# A minibinder for a DinB-like protein, one mutant at a time

The surface this binder covers is mostly the side of a helix near the end of the target chain, together with a patch from the N-terminus. Alanines, leucines and a tyrosine lie there beside a lysine, a glutamine and an asparagine. The target is a DinB-like domain-containing protein from Flavobacteriaceae, possibly just one domain of it.

Target sequence: MTITQIINQLGNNQYIFKSLLVLKSKEEYLWRPQPEKWCLKEIVCHLLDEERDDFRARVKHTLETPLLEMPSINPEGWVLERRYMSQNYDKQVHEFLEERNHSISWLHAQINANWNNVYQHPKLGPLSAKQFLANWLAHDYLLFGK

Starting binder, 83 residues: QPKIPATDEALRRALELFEETRDTGSEESKRRFVEFIDEIFEDNPVSSFSPRFRRALKILIRLFIIFAPEYEDELEEYLRLLQ

Computed backbone of the complex, before any changes:
Amino acid sequence: MTITQIINQLGNNQYIFKSLLVLKSKEEYLWRPQPEKWCLKEIVCHLLDEERDDFRARVKHTLETPLLEMPSINPEGWVLERRYMSQNYDKQVHEFLEERNHSISWLHAQINANWNNVYQHPKLGPLSAKQFLANWLAHDYLLFGK
Amino acid sequence: QPKIPATDEALRRALELFEETRDTGSEESKRRFVEFIDEIFEDNPVSSFSPRFRRALKILIRLFIIFAPEYEDELEEYLRLLQ
């Protein structure tokens, strides 16, 4: 896949997320398939935080400052730390969709950047900006399988 | 012989193998992904794939090649079948 194809698919995926997330009742977005699994409210809060603080941030870091160490993040710790269950579901859905729009606009502005820039991850080894972008798209499909 | 129906479960397992390749870069993890794709096509005629499964699998194979370009030639026939 080219950079343009990945960006376009990330853009198309916002319409899939809208179809899956909008117009849910309280019973629907609080439902859990098992007690230890996330409900849709937690998934949406997770999507919003990851968009800014994980996937877009990692791509940006690798494109702009690949020699600097990335900040550590703990996305699973965010459920309690950021109080996901006390958030407003419809507001979080709206904010995630707006954040994805921002991501897509930003990515289009980066189309001529050096996507072969490499970050030396201390555990995973060398990862290119293209590989971070590919991982971002793959993560959407992990969530769609939920 | 295991049955691997072309459903969301097969896609979830393929994504887990993709994640292992991303996280380790090992030749064994790459081979396990490719072998699982082989098993999906062995167990299921392409005509039985839902449009949704076909699109998702095609995208996943293309993303995998970004992490394992040495497998592009092996996987290109599957990409043609998923057209």

All structures and binding outcomes here come from computation, not measurement.

From binder helix 1, L15, F18, E19 and R22 meet target Y141, A138, L142 and N135, respectively. On binder helix 3, I59 lies against target Q9 and Y141, R62 against target M1, and L63 across target M1, A134, L137 and A138. Binder I66 touches target K130 and A134, and F67 rests on target Q131. Each mutant is compared with the parent sequence, meaning the best design so far.

## 1. F67→R

F67→R gives a large predicted loss. The ring that rests on target Q131 becomes a flexible, charged chain, and the model no longer places the binder reliably. Losing that flat surface, or adding charge near target K130, could be responsible.

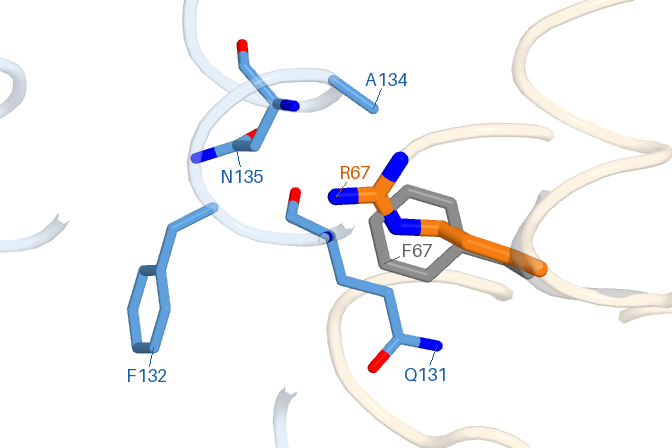
F67→R laid onto the parent's pose, with the old side chain gray, the new one orange, and target Q131, F132, A134 and N135 blue. These views use one predicted model apiece and draw its polar contacts as dashes; the description keeps to bonds found in a majority of the models.

## 2. L63→F + I66→L + F67→Y

With L63→F + I66→L + F67→Y, the design is much less likely to bind, by the model. The original helix 3 residues cover target M1 and much of the face from K130 to A138. Their replacements keep similar chemistry but change shape, which may spoil the fit. No dependable pose emerges, and no single mutation can be blamed.

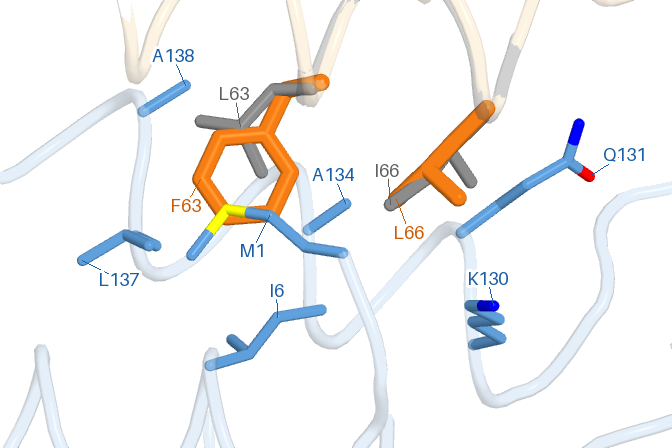
L63→F and I66→L laid onto the parent's pose, near target M1, K130, A134 and L137.

## 3. L15→E + I66→F + F67→Y

L15→E + I66→F + F67→Y brings a large predicted loss. An acid replaces the helix 1 leucine beside target Y141, while larger side chains face target K130, Q131 and A134. Buried charge and crowding are both plausible, but the binder's placement is too uncertain to tell.

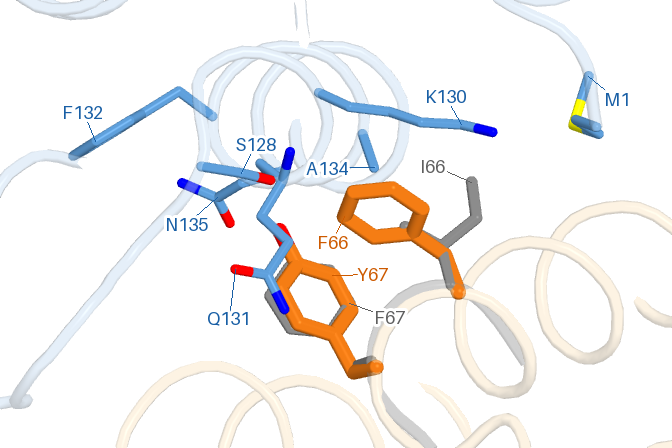
I66→F and F67→Y laid onto the parent's pose, near target K130, Q131, A134 and N135.

## 4. R62→F + L63→V + F67→Q

The model makes R62→F + L63→V + F67→Q far less likely to bind. No trustworthy pose remains. Valine may be too short to span target M1 through A138 as leucine does, though the new ring beside target M1 and the lost ring beside target Q131 could matter too.

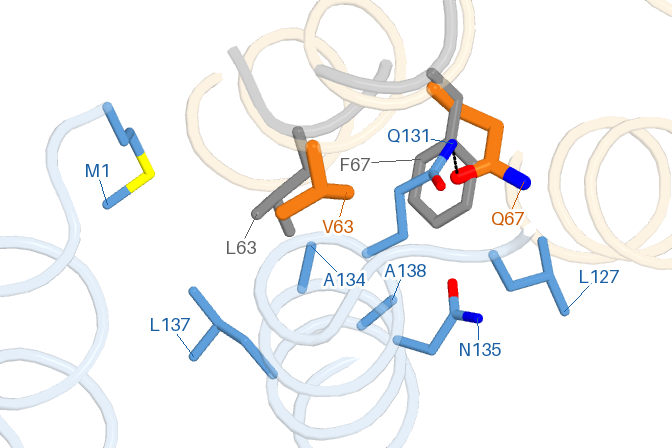
L63→V and F67→Q among target M1, Q131, A134, L137 and A138.

## 5. E19→I + R22→F + R62→E

E19→I + R22→F + R62→E yields a predicted gain and becomes the parent sequence. On helix 1, position 19 shifts from target L142 to A138 and H139. F22 gives up arginine's hydrogen bond to target N135, but stays against it and also reaches L127 and F132. On helix 3, E62 still touches target M1, while F67 gains target N135 and I59 loses target Q9. Broader nonpolar contact from helix 1 is a reasonable explanation, but the gain belongs to the set.

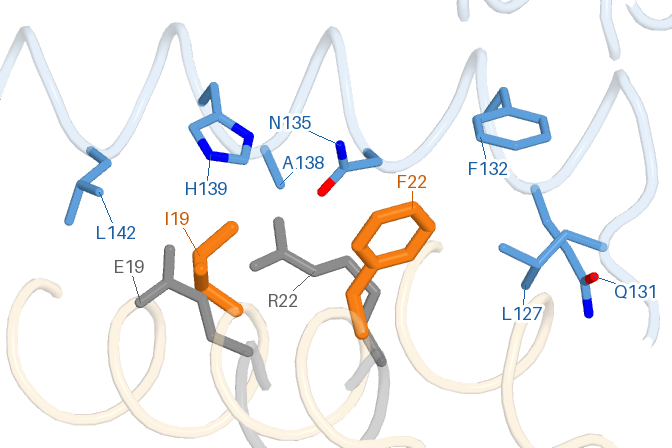
R22→F and E19→I beside target L127, F132, N135, A138, H139 and L142.

## 6. I59→W

I59→W produces a predicted loss. Tryptophan keeps target Y141 and adds M1, but contacts shift further along helix 3. Binder I66 picks up target M1, and F67 gains a backbone hydrogen bond to target Q131 while leaving A134 and N135. The bulky ring may be reseating the helix less favorably.

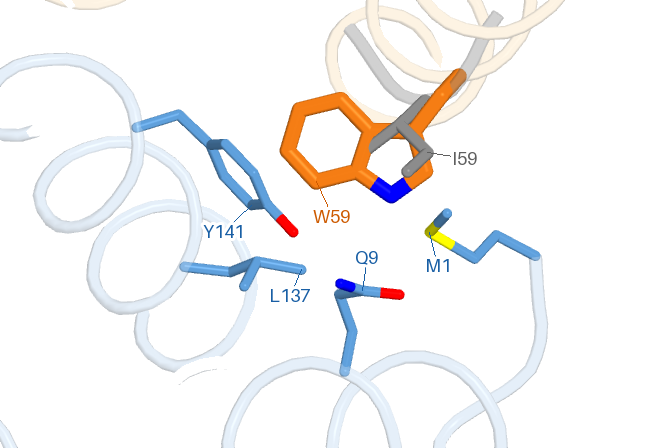
I59→W with target M1, Q9, L137 and Y141.

## 7. E62→W

After E62→W, binding is much less likely, by the model. Both side chains lie against target M1, so the contacts do not explain the drop.

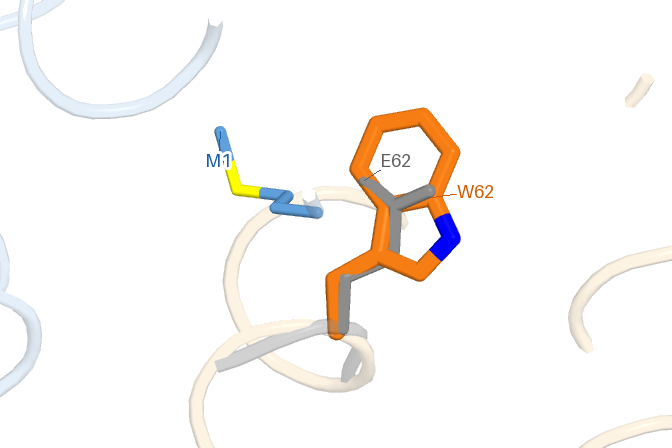
E62→W beside target M1.

## 8. F22→L

F22→L leaves the prediction essentially unchanged, and the parent sequence keeps F22. Where phenylalanine sits against target L127, F132 and N135, leucine only grazes L124, N135, A138 and H139. New contacts from binder I19 to target L142, and binder L63 to target Y141, may compensate.

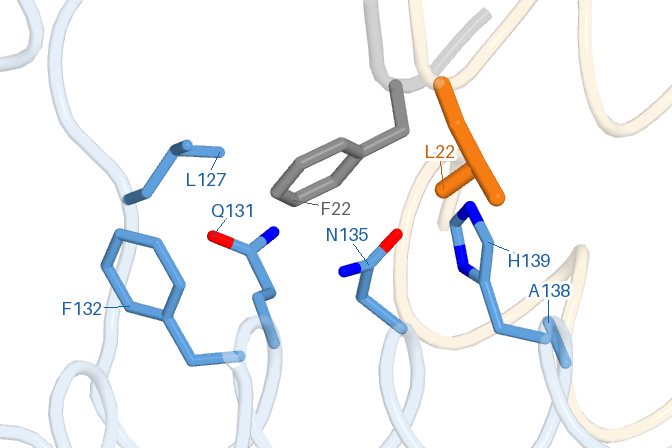
F22→L near target L127, F132, N135, A138 and H139.

## 9. D8→P + I66→E + E74→R

A large predicted loss follows D8→P + I66→E + E74→R. Binder positions 8 and 74, on helices 1 and 4, make no lasting target contact before or after. E66 retains isoleucine's contacts with target K130, Q131 and A134, including a backbone hydrogen bond to Q131, and adds a salt bridge to K130. That bridge may not repay the cost of stripping water from a carboxylate, and proline could also disturb helix 1.

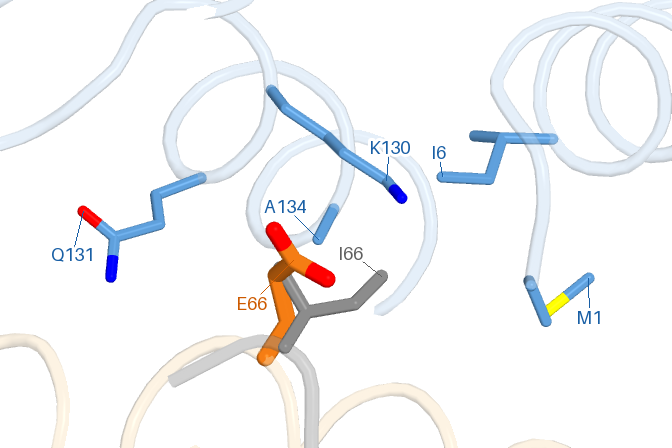
I66→E with target K130, Q131 and A134.

## 10. I59→F + L63→V + F67→T

I59→F + L63→V + F67→T is far less likely to bind, by the model. F59 adds target M1 and L137 to its Y141 contact, but V63 keeps only target A134, losing M1, L137 and A138. T67 offers a backbone hydrogen bond to target Q131 in place of the ring's contact with Q131, A134 and N135. Thinner coverage of the target helix probably contributes.

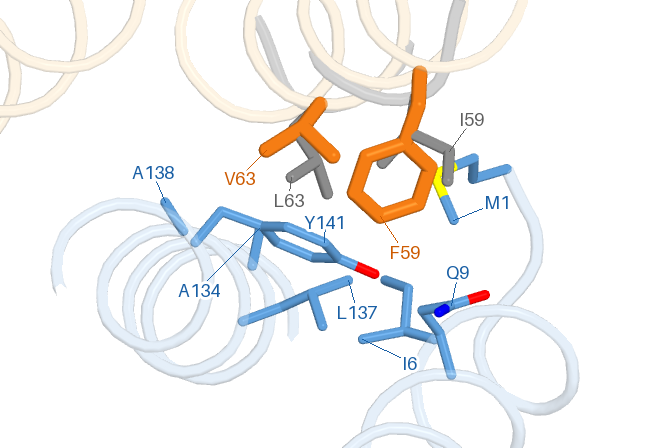
L63→V and I59→F among target M1, A134, L137, A138 and Y141.

## 11. I66→E

On its own, I66→E causes a large predicted loss. Isoleucine lies along target K130, Q131 and A134, whereas with glutamate the model finds no convincing placement. This mutation could therefore account for mutant 9 by itself. The site seems to want a nonpolar partner for the alanine and the lysine's hydrocarbon stem.

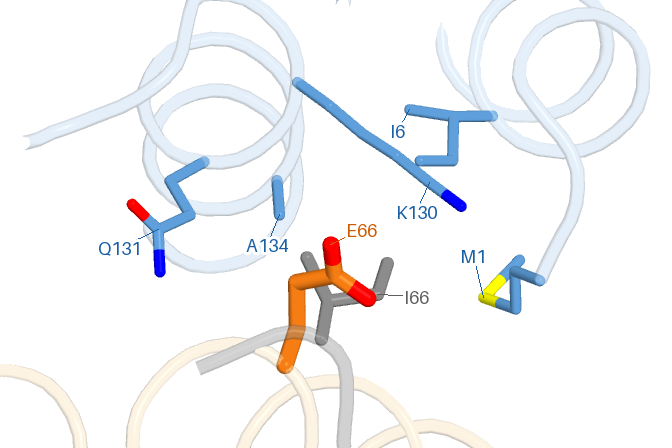
I66→E near target M1, I6, K130, Q131 and A134.

## 12. A56→I

A56→I gives a large predicted gain and is carried into the parent sequence. Alanine at this helix 3 position has no persistent contact, while isoleucine reaches target Y141. Binder I59 also regains target Q9, although I19 loses target A138. The longer side chain probably helps by burying more of the tyrosine ring.

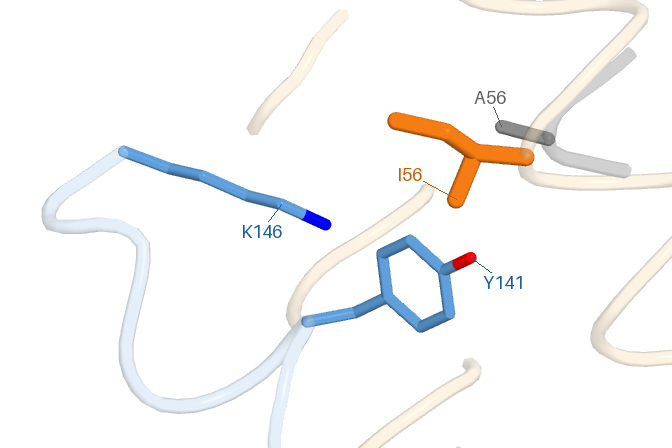
A56→I beside target Y141 and K146.

## 13. F22→H

By the model, F22→H makes binding less likely. Histidine touches target N135 and hydrogen-bonds to it, but lets go of L127 and F132. Leucine also gives up those contacts, without penalty, so their loss is an incomplete explanation. The difference may be that no new contacts appear elsewhere here.

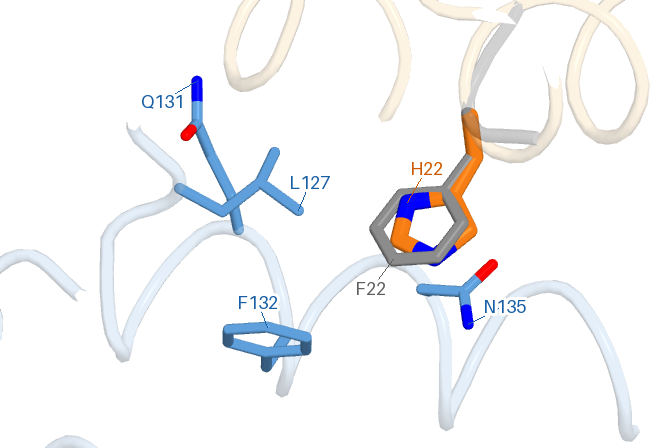
F22→H with target L127, Q131, F132 and N135.

## 14. L15→A

L15→A results in a predicted gain, and the parent sequence takes it up. Leucine touches target A138, Y141 and L142, and alanine keeps only Y141. Along helix 1, however, R12 now reaches target L142 and F18 adds target A134 and N135, which binder F67 gives up. The smaller residue may let helix 1 settle closer.

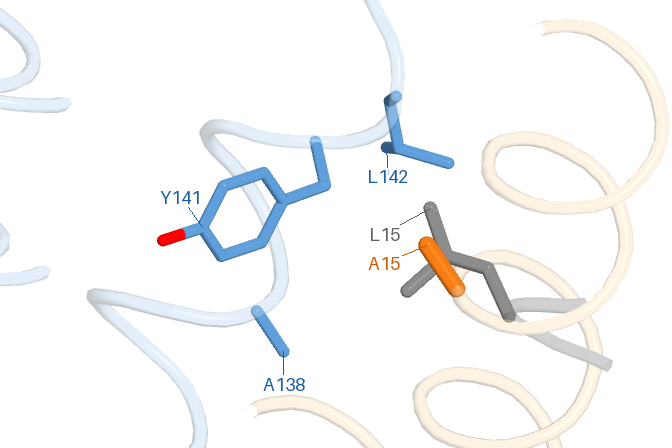
L15→A facing target A138, Y141 and L142.

## 15. I66→R

For I66→R, the predicted loss is large. Arginine abandons isoleucine's seat on target K130, Q131 and A134, hydrogen-bonds to the backbone of target M1, and brings positive charge close to K130. Binder A15 gains target L142, but F18 loses target N135 and F67 loses target L127. Repulsion may contribute, but since glutamate also fares badly, losing the nonpolar side chain is the likelier common cause.

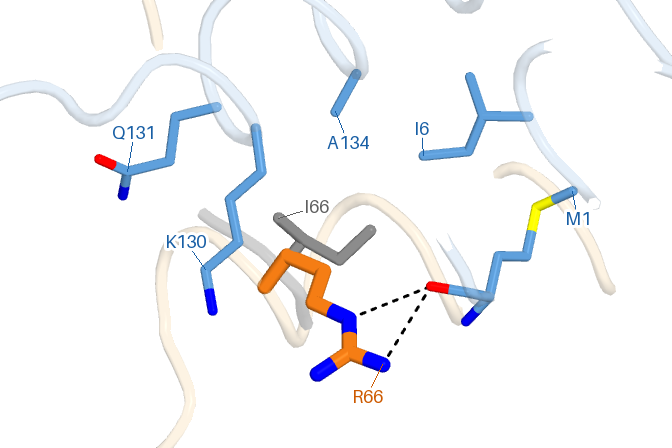
I66→R near target M1, K130, Q131 and A134.

## 16. I59→N

With I59→N, the design is about as likely to bind as before, by the model, and I59 stays. Isoleucine touches target M1, Q9 and Y141. Asparagine remains against M1 and Y141 and hydrogen-bonds to Q9 and Y141, apparently an even trade in this partly polar spot.

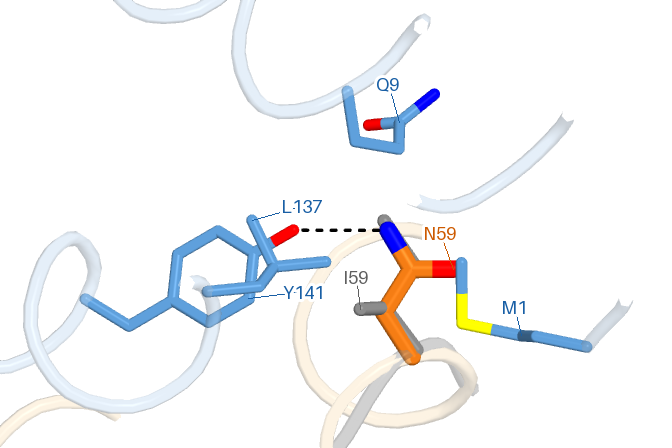
I59→N with target M1, Q9, L137 and Y141.

## 17. E16→D + F22→N + F67→Q

E16→D + F22→N + F67→Q is neutral in the prediction and is not carried forward. D16 sits more fully against target L142. N22 and Q67 trade the rings' contacts with target L127, and that of F22 with target F132, for hydrogen bonds to target N135 and Q131, respectively. Binder D8 gains target F144, F18 leaves target A134, and I66 loses its backbone hydrogen bond. These changes seem to offset one another, so neither ring is indispensable in this combination.

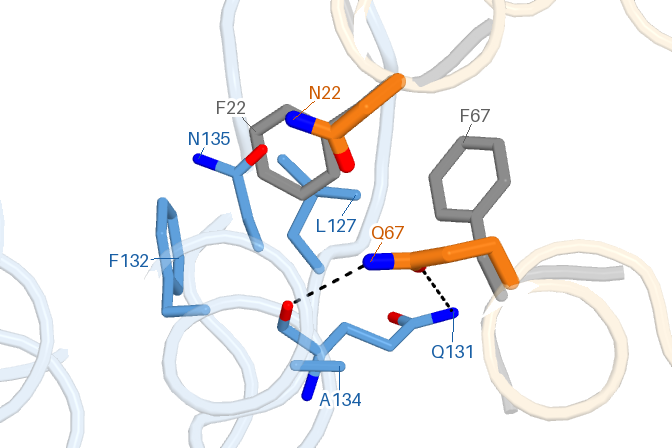
F22→N and F67→Q beside target L127, Q131, F132 and N135.

## 18. E16→A

E16→A makes no appreciable difference to predicted binding, so the parent sequence stands. Either residue only brushes target L142, suggesting a peripheral position. A new hydrogen bond from binder R55 to target Q9 brings no evident benefit.

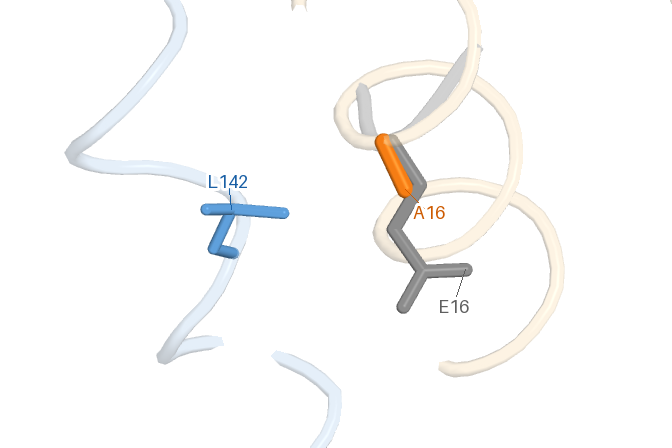
E16→A beside target L142.

## What this target wants from a binder

The best design is mutant 14, which carries L15→A + E19→I + R22→F + A56→I + R62→E. By the model it is far more likely to bind than the start, and its interface is predicted with confidence.

Final sequence: QPKIPATDEALRRAAELFIETFDTGSEESKRRFVEFIDEIFEDNPVSSFSPRFRRILKILIELFIIFAPEYEDELEEYLRLLQ

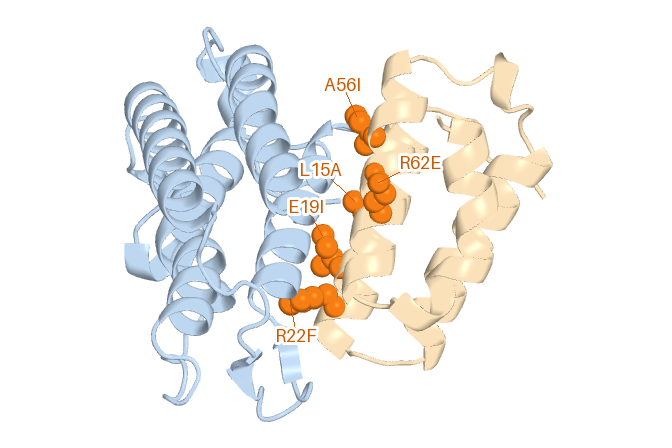
The final complex, with the target pale blue, the binder pale orange, and side chains that differ from the start as orange spheres.

The predictions favor an aliphatic ridge on binder helix 3. I56 joins I59 and L60 around target Y141, L63 spans target M1, I6, A134, L137 and A138, and I66 lies along target K130, Q131 and A134. Single mutations support isoleucine at 56 and 66, while the case for L63 rests on its contacts and on combined mutations.

On helix 1, they favor a small residue at 15, with nonpolar F18 and I19 covering the target helix from A134 to L142, and phenylalanine or leucine at 22. Binder F67 covers target L127 and Q131. Neutral amides that find hydrogen-bond partners are tolerated at 59, and at 22 and 67 in the combination tried. Position 16 appears permissive.

The predictions argue against either charge at 66, arginine at 67, histidine at 22, and tryptophan at 59 or 62. On this surface, an added hydrogen bond or salt bridge is no assurance of a predicted gain, and the clearest gains come from fitting the size of a nonpolar side chain to the space available.